# Substitutions in a nanobody against an acetolactate synthase-like protein

The target is a thiamine pyrophosphate-dependent acetolactate synthase large subunit-like protein from Actinomycetota.

Target sequence: MRRAVLAQTIAELAPEHVVLTSLGTAGRAWRDHGGPNPTFYGSDPMGAAPGLALGAALARPDLEFLLLEGDGDLVMNLGSLLAVADATPANLRVIVFDNGRYETGGGQPLAAAGRADLAAIAAGAGWPAVRRLDRAASREEIRAAVGELLATPSGPALLVAEVDQEASPYGGPGEHSGAEARVIFQQELARWEATRTGMR

Starting nanobody, numbered sequentially rather than by an antibody scheme: QVQLQESGGGLVQAGGSLRLSCAASGSTDIIYATGWYRQAPGKEREFVAGINYLDITDYADSVKGRFTISRDNDTVYLQMNSLKPEDTAVYYCAAKRSLRMNREARYKYWGQGTQVTVSS

Backbone model:
């Protein structure tokens, strides 16, 4: 599927989630086609995104968290799947944008491209809810799969969504440094929370 | 900006039926899930049934097979069959902007409640 269609579907179905992205094309797709949700755009080294999402979910059990993960980021630290499963964060969902390449590394194929089964790895790591979404999925199938992931009562839960290998310009580093991204996110979250409280 | 109004409560004999309605008004396009909760005197509020706008449902074990949740546009219904005296409570509907089917969710929008009384 196109990353844009997936990001638009997520924005429609998850209006009240706090979003985290890994560095790469998942974060760009969310920036370009996503919702107004408070979002942390990752700029840290690859492999760090699941740990950050876990920390946020544990610190704020009253909020819903959604990690938009790249397959390259996840493969760089598969051990993070064990840590997340062990912590049992009921308020964390992960959507992996799986294309079998390092999108930020000039689109180089992963060493195990087409051989690694990230959904099976997550299930084997003890994740209670793991789903797949085929590259050829219709918009209705995408909506159903994302909806079922978000409807899952417990966590952690994972959707591995096969996305197209789209030719896109290398985006370089994130728009902001890690420290700037953190401050921007904290300000967005505070503003968003105040609006929700004031709308009672 | 969402208002919820329950209706359809009343007095019924054990084994009877009632149909509760939860009518939503205002910005109803932001309702992603609706739940029914009940509270008997001297007891904590408990989950009864929930539905999201993808028609995914959940039921408390105590009501499975007797109660059916459904929706039509901006109204959610709770069909209650084979009523028992222990079903006596104030019934509340609640709504949120999340599809998650968690029974202990904190809902942003609540109705005022409707009394259901089941006599033996």
């Amino acid at each position: 599927m196109r990353r844009a269609v997936l990001a638009q579907t997520i924005a429609e179905l998850a209006p009240e989630h706090v979003v985290l992205t890994s560095l790469g094309t998942a974060g760009r797709a969310w920036r370009d086609h996503g919702g107004p949700n408070p979002t942390f755009y990752g700029s840290d080294p690859m492999g760090a995104a699941p740990g950050l999402a876990l920390g946020a979910a544990l610190a704020r059990p009253d909020l819903e968290f959604l990690l938009l993960e790249g397959d390259g980021d996840l493969v760089m630290n598969l051990g993070s799947l064990l840590a997340v499963a062990d912590a049992t964060p009921a308020n964390l969902r992960v959507i992996v944008f799986d294309n079998g390449r390092y999108e930020t590394g000039g689109g180089q194929p992963l060493a195990a491209a087409g051989r690694a089964d990230l959904a099976a790895i997550a299930a084997g790591a003890g994740w209670p809810a793991v789903r797949r979404l085929d590259r050829a999925a219709s918009r209705e199938e995408i909506r159903a799969a994302v909806g079922e992931l978000l409807a899952t009562p417990s966590g952690p839960a994972l959707l591995v969504a096969e996305v197209d290998q789209e030719a896109s310009p290398y985006g370089g580093p994130g728009e902001h440094s890690g420290a700037e991204a953190r401050v921007i996110f904290q300000q967005e979250l505070a503003r968003w929370e105040a609006t929700r409280t004031g709308m009672r | 900006q969402v208002q919820l109004q329950e209706s359809g409560g009343g007095l019924v004999q054990a084994g009877g039926s009632l149909r509760l309605s939860c009518a939503a008004s205002g910005s109803t396009d932001i309702i992603y899930a609706t739940g029914w909760y009940r509270q008997a005197p001297g007891k904590e509020r408990e989950f009864v049934a929930g539905i999201n706008y993808l028609d995914i449902t959940d039921y408390a074990d105590s009501v499975k097979g007797r109660f059916t949740i459904s929706r039509d546009n901006d109204t959610v219904y709770l069909q209650m069959n084979s009523l028992k005296p222990e079903d006596t409570a104030v019934y509340y509907c609640a709504a949120k902007r999340s599809l998650r089917m968690n029974r202990e969710a904190r809902y942003k929008y609540w109705g005022q409640g409707t009394q259901v009384t089941v006599s033996s």

All structures and effects on binding described here are computed predictions, not laboratory measurements.

## 1. R97D+L99N

What happens when the starting design, the first baseline, takes R97D+L99N in CDR3?

The candidate is predicted to impair binding severely. In the baseline, R97 packs against target P15 and E16 and forms a salt bridge with E16, while L99 nestles against target L13, L150 and A151. The candidate has no reliable pose. Charge reversal beside a glutamate and a polar amide on a hydrophobic patch are both plausible causes.

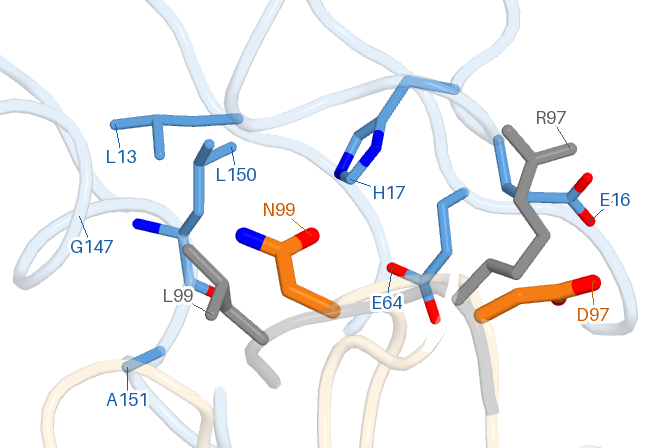
R97D+L99N overlaid on the baseline pose near target L13, E16 and L150, with old side chains gray, new ones orange and target residues blue. Only one of the repeated predictions is pictured each time, with dashes for its possible hydrogen bonds; some don't hold up in repeat predictions, and the text doesn't count them.

## 2. R100V+N102P

How does R100V+N102P fare in CDR3?

It underperforms badly in silico. R100 makes a salt bridge with target E64, hydrogen-bonds to the backbones of target A90 and P153, and pairs backbone to backbone with target L150. N102 only grazes target P153. Valine lacks arginine's reach and charge, and proline restricts the loop, but with no dependable pose the blame cannot be divided.

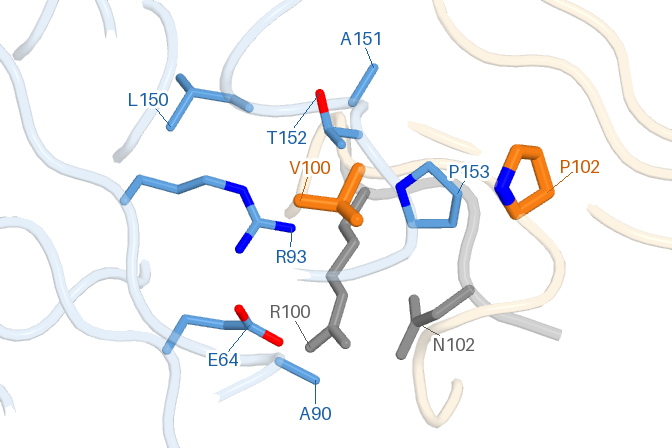
R100V+N102P overlaid on the baseline pose near target E64, A90 and P153.

## 3. R100S

What does R100S do by itself?

Predicted binding diminishes sharply, and the nanobody cannot be placed with confidence. Serine can hydrogen-bond, but is probably too short to reach target E64, A90 and P153 as arginine does. Changing this position alone is enough for a large loss.

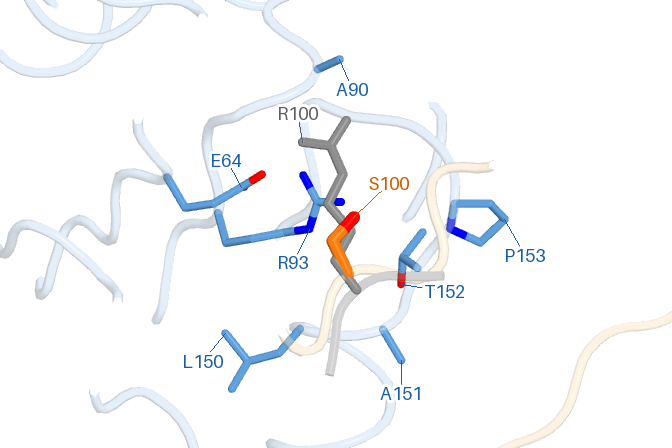
R100S with target E64, A90, R93 and P153.

## 4. Y32W+M101I

What follows from Y32W+M101I, in CDR1 and CDR3?

This pair is predicted to impair binding greatly. Y32 hydrogen-bonds to the backbone of target E12 and rests against target L13 and P15. M101 lies against target A151 and shares a backbone hydrogen bond with it. No clear pose emerges. Tryptophan is bulkier and lacks the hydroxyl, while branched isoleucine may constrain the backbone, so either could be responsible.

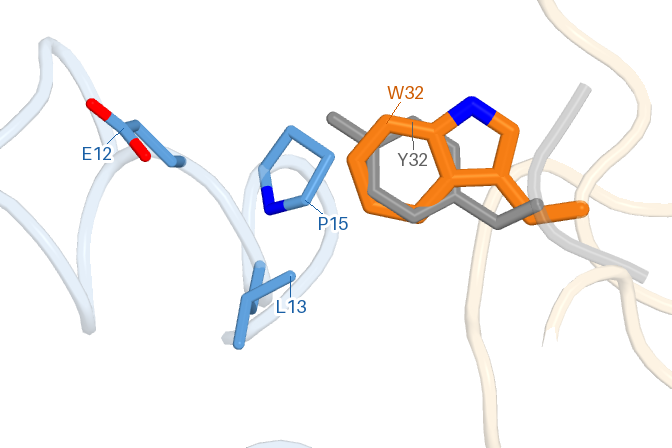
Y32W with target E12, L13 and P15.

## 5. Y32K

How does Y32K compare with the baseline?

It underperforms in silico, though less steeply than the previous pair, and its placement is uncertain. Lysine can donate a hydrogen bond but offers no flat ring to target L13 and P15. Both replacements of Y32 are consistent with a site that suits tyrosine's particular shape and hydroxyl.

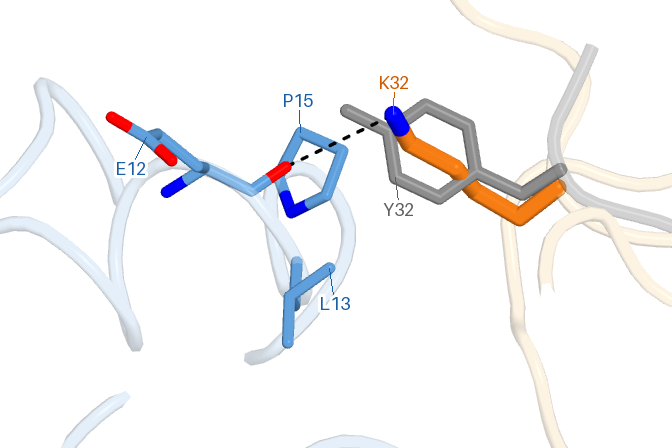
Y32K with target E12, L13 and P15.

## 6. Y53F+L99N

What is the effect of Y53F+L99N, in CDR2 and CDR3?

The candidate is predicted to diminish binding drastically and has no trustworthy pose. Y53 contacts target L13 and hydrogen-bonds to target R143, presumably through the hydroxyl that phenylalanine lacks. L99N again puts an amide on a hydrophobic patch. Its presence in two poor candidates makes it a suspect, though it is not isolated.

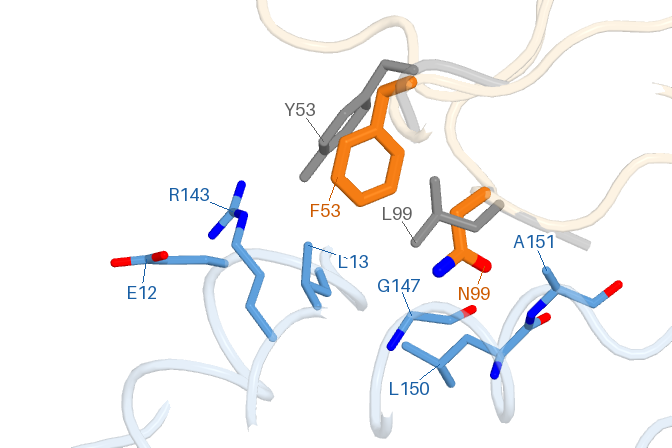
Y53F+L99N overlaid on the baseline pose near target L13, R143 and L150.

## 7. L99F

What does L99F change?

In silico it underperforms by a wide margin, without a credible pose. Phenylalanine is hydrophobic like leucine, but its larger, rigid ring may not fit among target L13, L150 and A151.

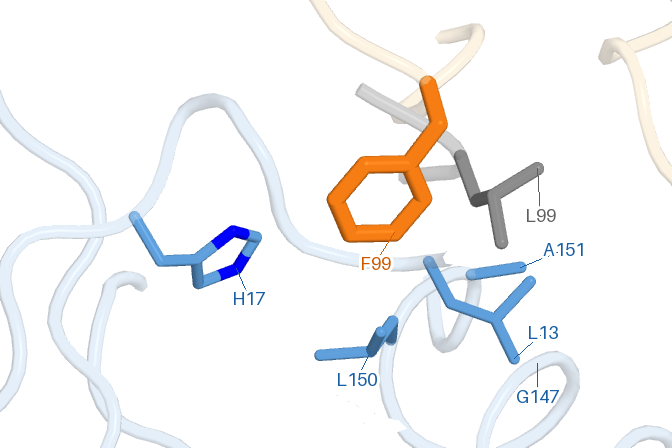
L99F with target L13, G147, L150 and A151.

## 8. K108V

What comes of K108V in CDR3?

It is predicted to impair binding heavily, leaving the pose unresolved. K108 hydrogen-bonds to the backbone of target R196, which valine's side chain cannot do. That contact hardly explains so large a loss, so an effect on loop shape is also possible.

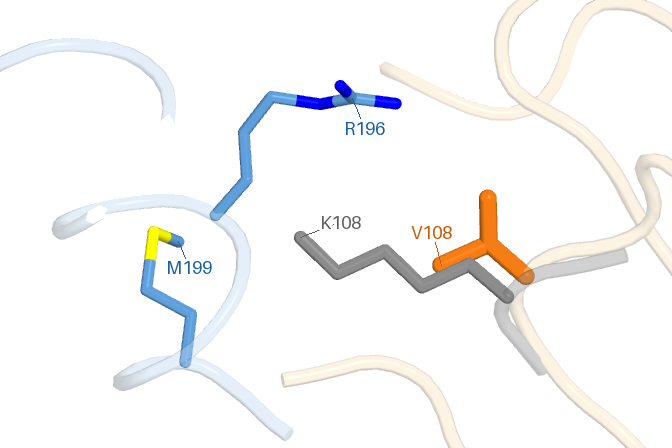
K108V overlaid on the baseline pose near target R196 and M199.

## 9. Y53L+M101G

How does the nanobody respond to Y53L+M101G?

Predicted binding is greatly diminished, and no convincing pose remains. Leucine cannot reproduce Y53's hydrogen bond to target R143. Glycine gives up M101's side-chain packing against target A151 and may loosen the loop. Their separate effects are unknown.

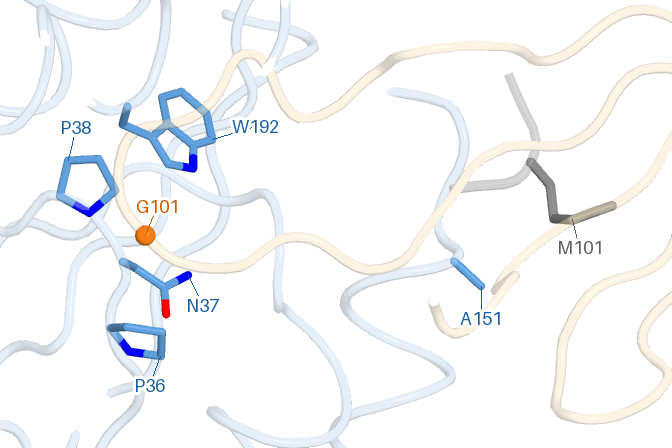
M101G overlaid on the baseline pose, with target P36, N37, P38, A151 and W192.

## 10. L99I

Where does L99I stand against the baseline?

It underperforms severely in silico and also lacks a reliable pose. Isoleucine matches leucine in size but branches nearer the backbone. Together with the asparagine and phenylalanine candidates, this suggests that the patch formed by target L13, L150 and A151 selects for shape as well as hydrophobicity.

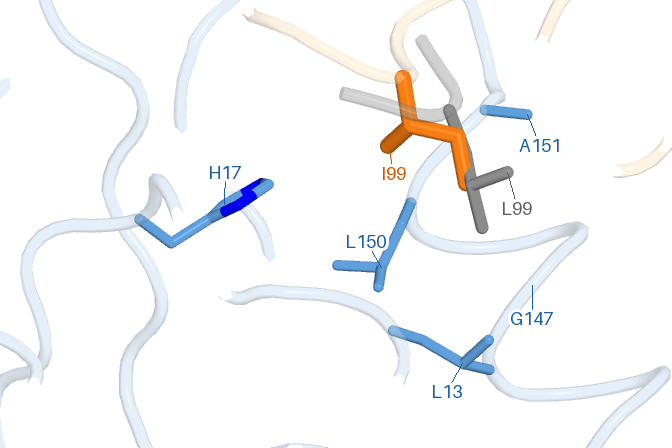
L99I with target L13, G147, L150 and A151.

## 11. R100L

What happens with R100L?

The substitution is predicted to impair binding strongly, with no well-defined placement. Leucine could pack against target A90 and P153, but its side chain offers neither charge nor hydrogen bonds. Valine, serine and leucine all lack arginine's long reach and polar tip, a likely common cause.

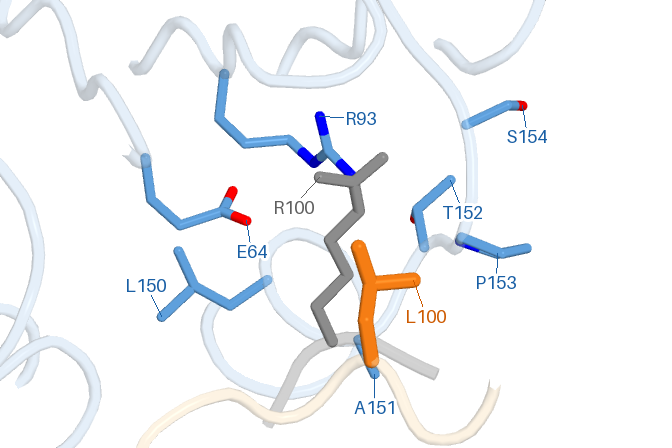
R100L overlaid on the baseline pose near target E64, R93 and P153.

## 12. I30K

What does I30K do in CDR1?

It is predicted to improve binding and becomes the baseline. Neither isoleucine nor lysine makes steady contact with the target. Elsewhere, the nanobody's S98 gains a hydrogen bond to target E64, while its R100 loses the salt bridge to that residue. The contacts do not explain the gain, which may be indirect.

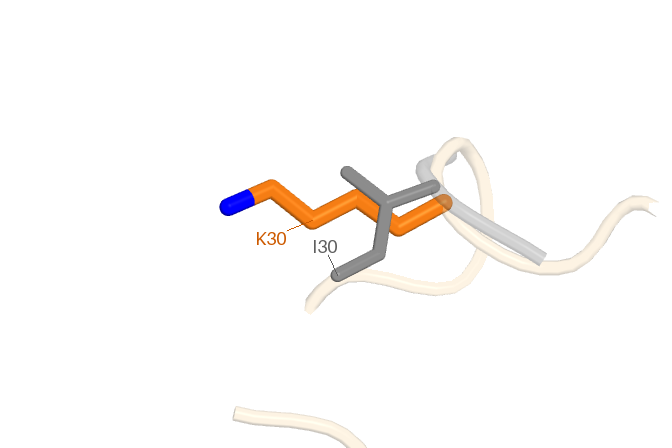
I30K, with no target residue close enough to be drawn.

## 13. Y53F+S98I

How does Y53F+S98I fare on this baseline?

The candidate underperforms in silico and is set aside. F53 still packs against target L13 but loses the hydrogen bond to target R143. I98 lies against target E64, where serine made a hydrogen bond. The nanobody's R100 regains its salt bridge with target E64 and picks up packing with target T152, apparently too little to compensate. Either lost hydroxyl may matter.

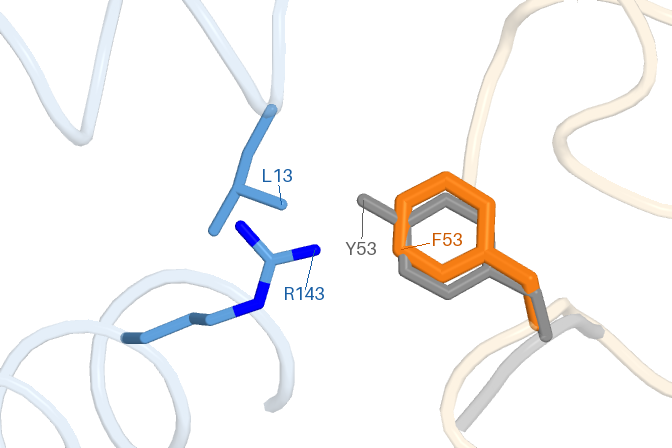
Y53F with target L13 and R143.

## 14. R103N+R106S

What is the result of R103N+R106S in CDR3?

The pair is predicted to boost binding and joins I30K in the baseline. R103 had no steady contact, whereas N103 hydrogen-bonds to target E64 and the backbone of target P61. R106 brushed target D62, and S106 lightly touches target D62 and E64.

The nanobody's I56 and D58 gain packing with target A151 and P153, respectively. Its R100 recovers the salt bridge to target E64 but loses packing there and its hydrogen bond to the target P153 backbone. S98 also loses its bond to target E64. Short polar side chains may fit this acidic edge better than arginines, though neither substitution can be credited alone.

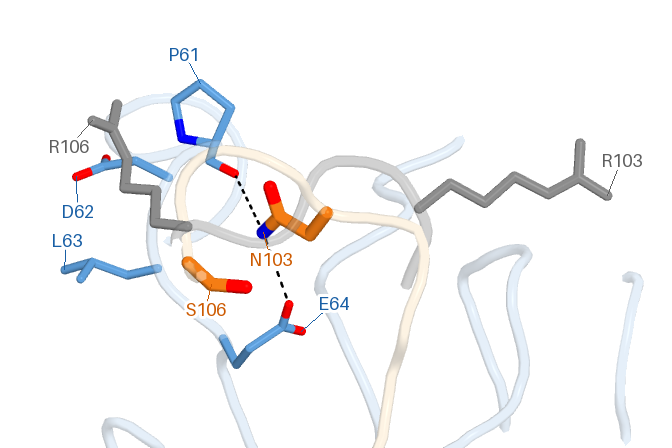
R103N+R106S near target P61, D62 and E64, with the previous nanobody overlaid on the new pose.

## 15. K96S+S98T

How does K96S+S98T in CDR3 compare?

It outperforms the baseline in silico and is carried forward. K96 only skimmed target E64, and S96 has no steady contact. T98 keeps serine's hydroxyl and its faint contacts with target H17 and E64, and also brushes target E16. The nanobody's N103 loses its hydrogen bond to the target P61 backbone. These changes do not account for the gain, although a better-settled loop is one possibility.

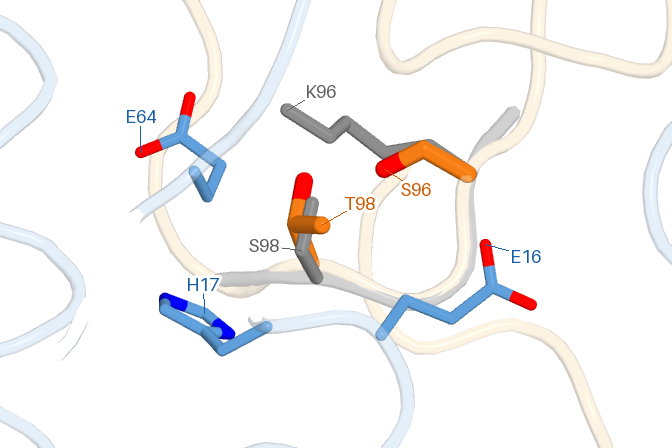
K96S+S98T with target E16, H17 and E64.

## What the predictions favor

The best design overall carries I30K+K96S+S98T+R103N+R106S. It is predicted to bind far better than the starting nanobody, and its interface is modelled with confidence.

Final sequence: QVQLQESGGGLVQAGGSLRLSCAASGSTDKIYATGWYRQAPGKEREFVAGINYLDITDYADSVKGRFTISRDNDTVYLQMNSLKPEDTAVYYCAASRTLRMNNEASYKYWGQGTQVTVSS

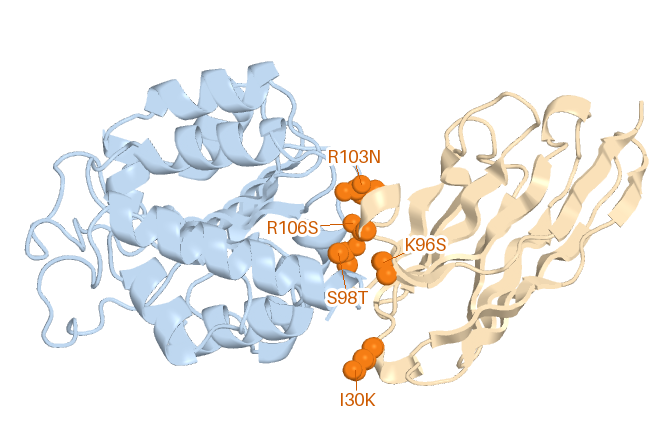
The final complex, with the target pale blue, the nanobody pale orange and side chains that differ from the start as orange spheres.

The predictions favor keeping the nanobody's central contacts. L99 fits against target L13, G147, L150 and A151. R100 reaches target E64, A90 and P153 and pairs with the target L150 backbone, despite the like charge of target R93 nearby. Y32 supplies a ring for target L13 and P15 and a hydrogen bond to the target E12 backbone. R97 complements target E16, though it is never changed alone. Lysine is favored over valine at nanobody position 108, even though it ends up packed against the like-charged target R196.

Around this core, the nanobody's L54, I56 and D58 rest against target G147, E148, A151 and P153, its N102 hydrogen-bonds to the target P153 backbone, and its A105 contacts target D62. Its Y53 and M101 are not among the final contacts and are changed only in pairs, so their importance is unsettled.

Predicted gains come from positions that start with little or no contact: lysine at nanobody position 30, and small polar residues at 96, 98, 103 and 106, with N103 bonding to target E64. The predictions argue against changing the shape of L99, replacing R100 with a shorter neutral side chain, giving up the ring of Y32, or assuming that an acidic target surface always calls for more positive charge.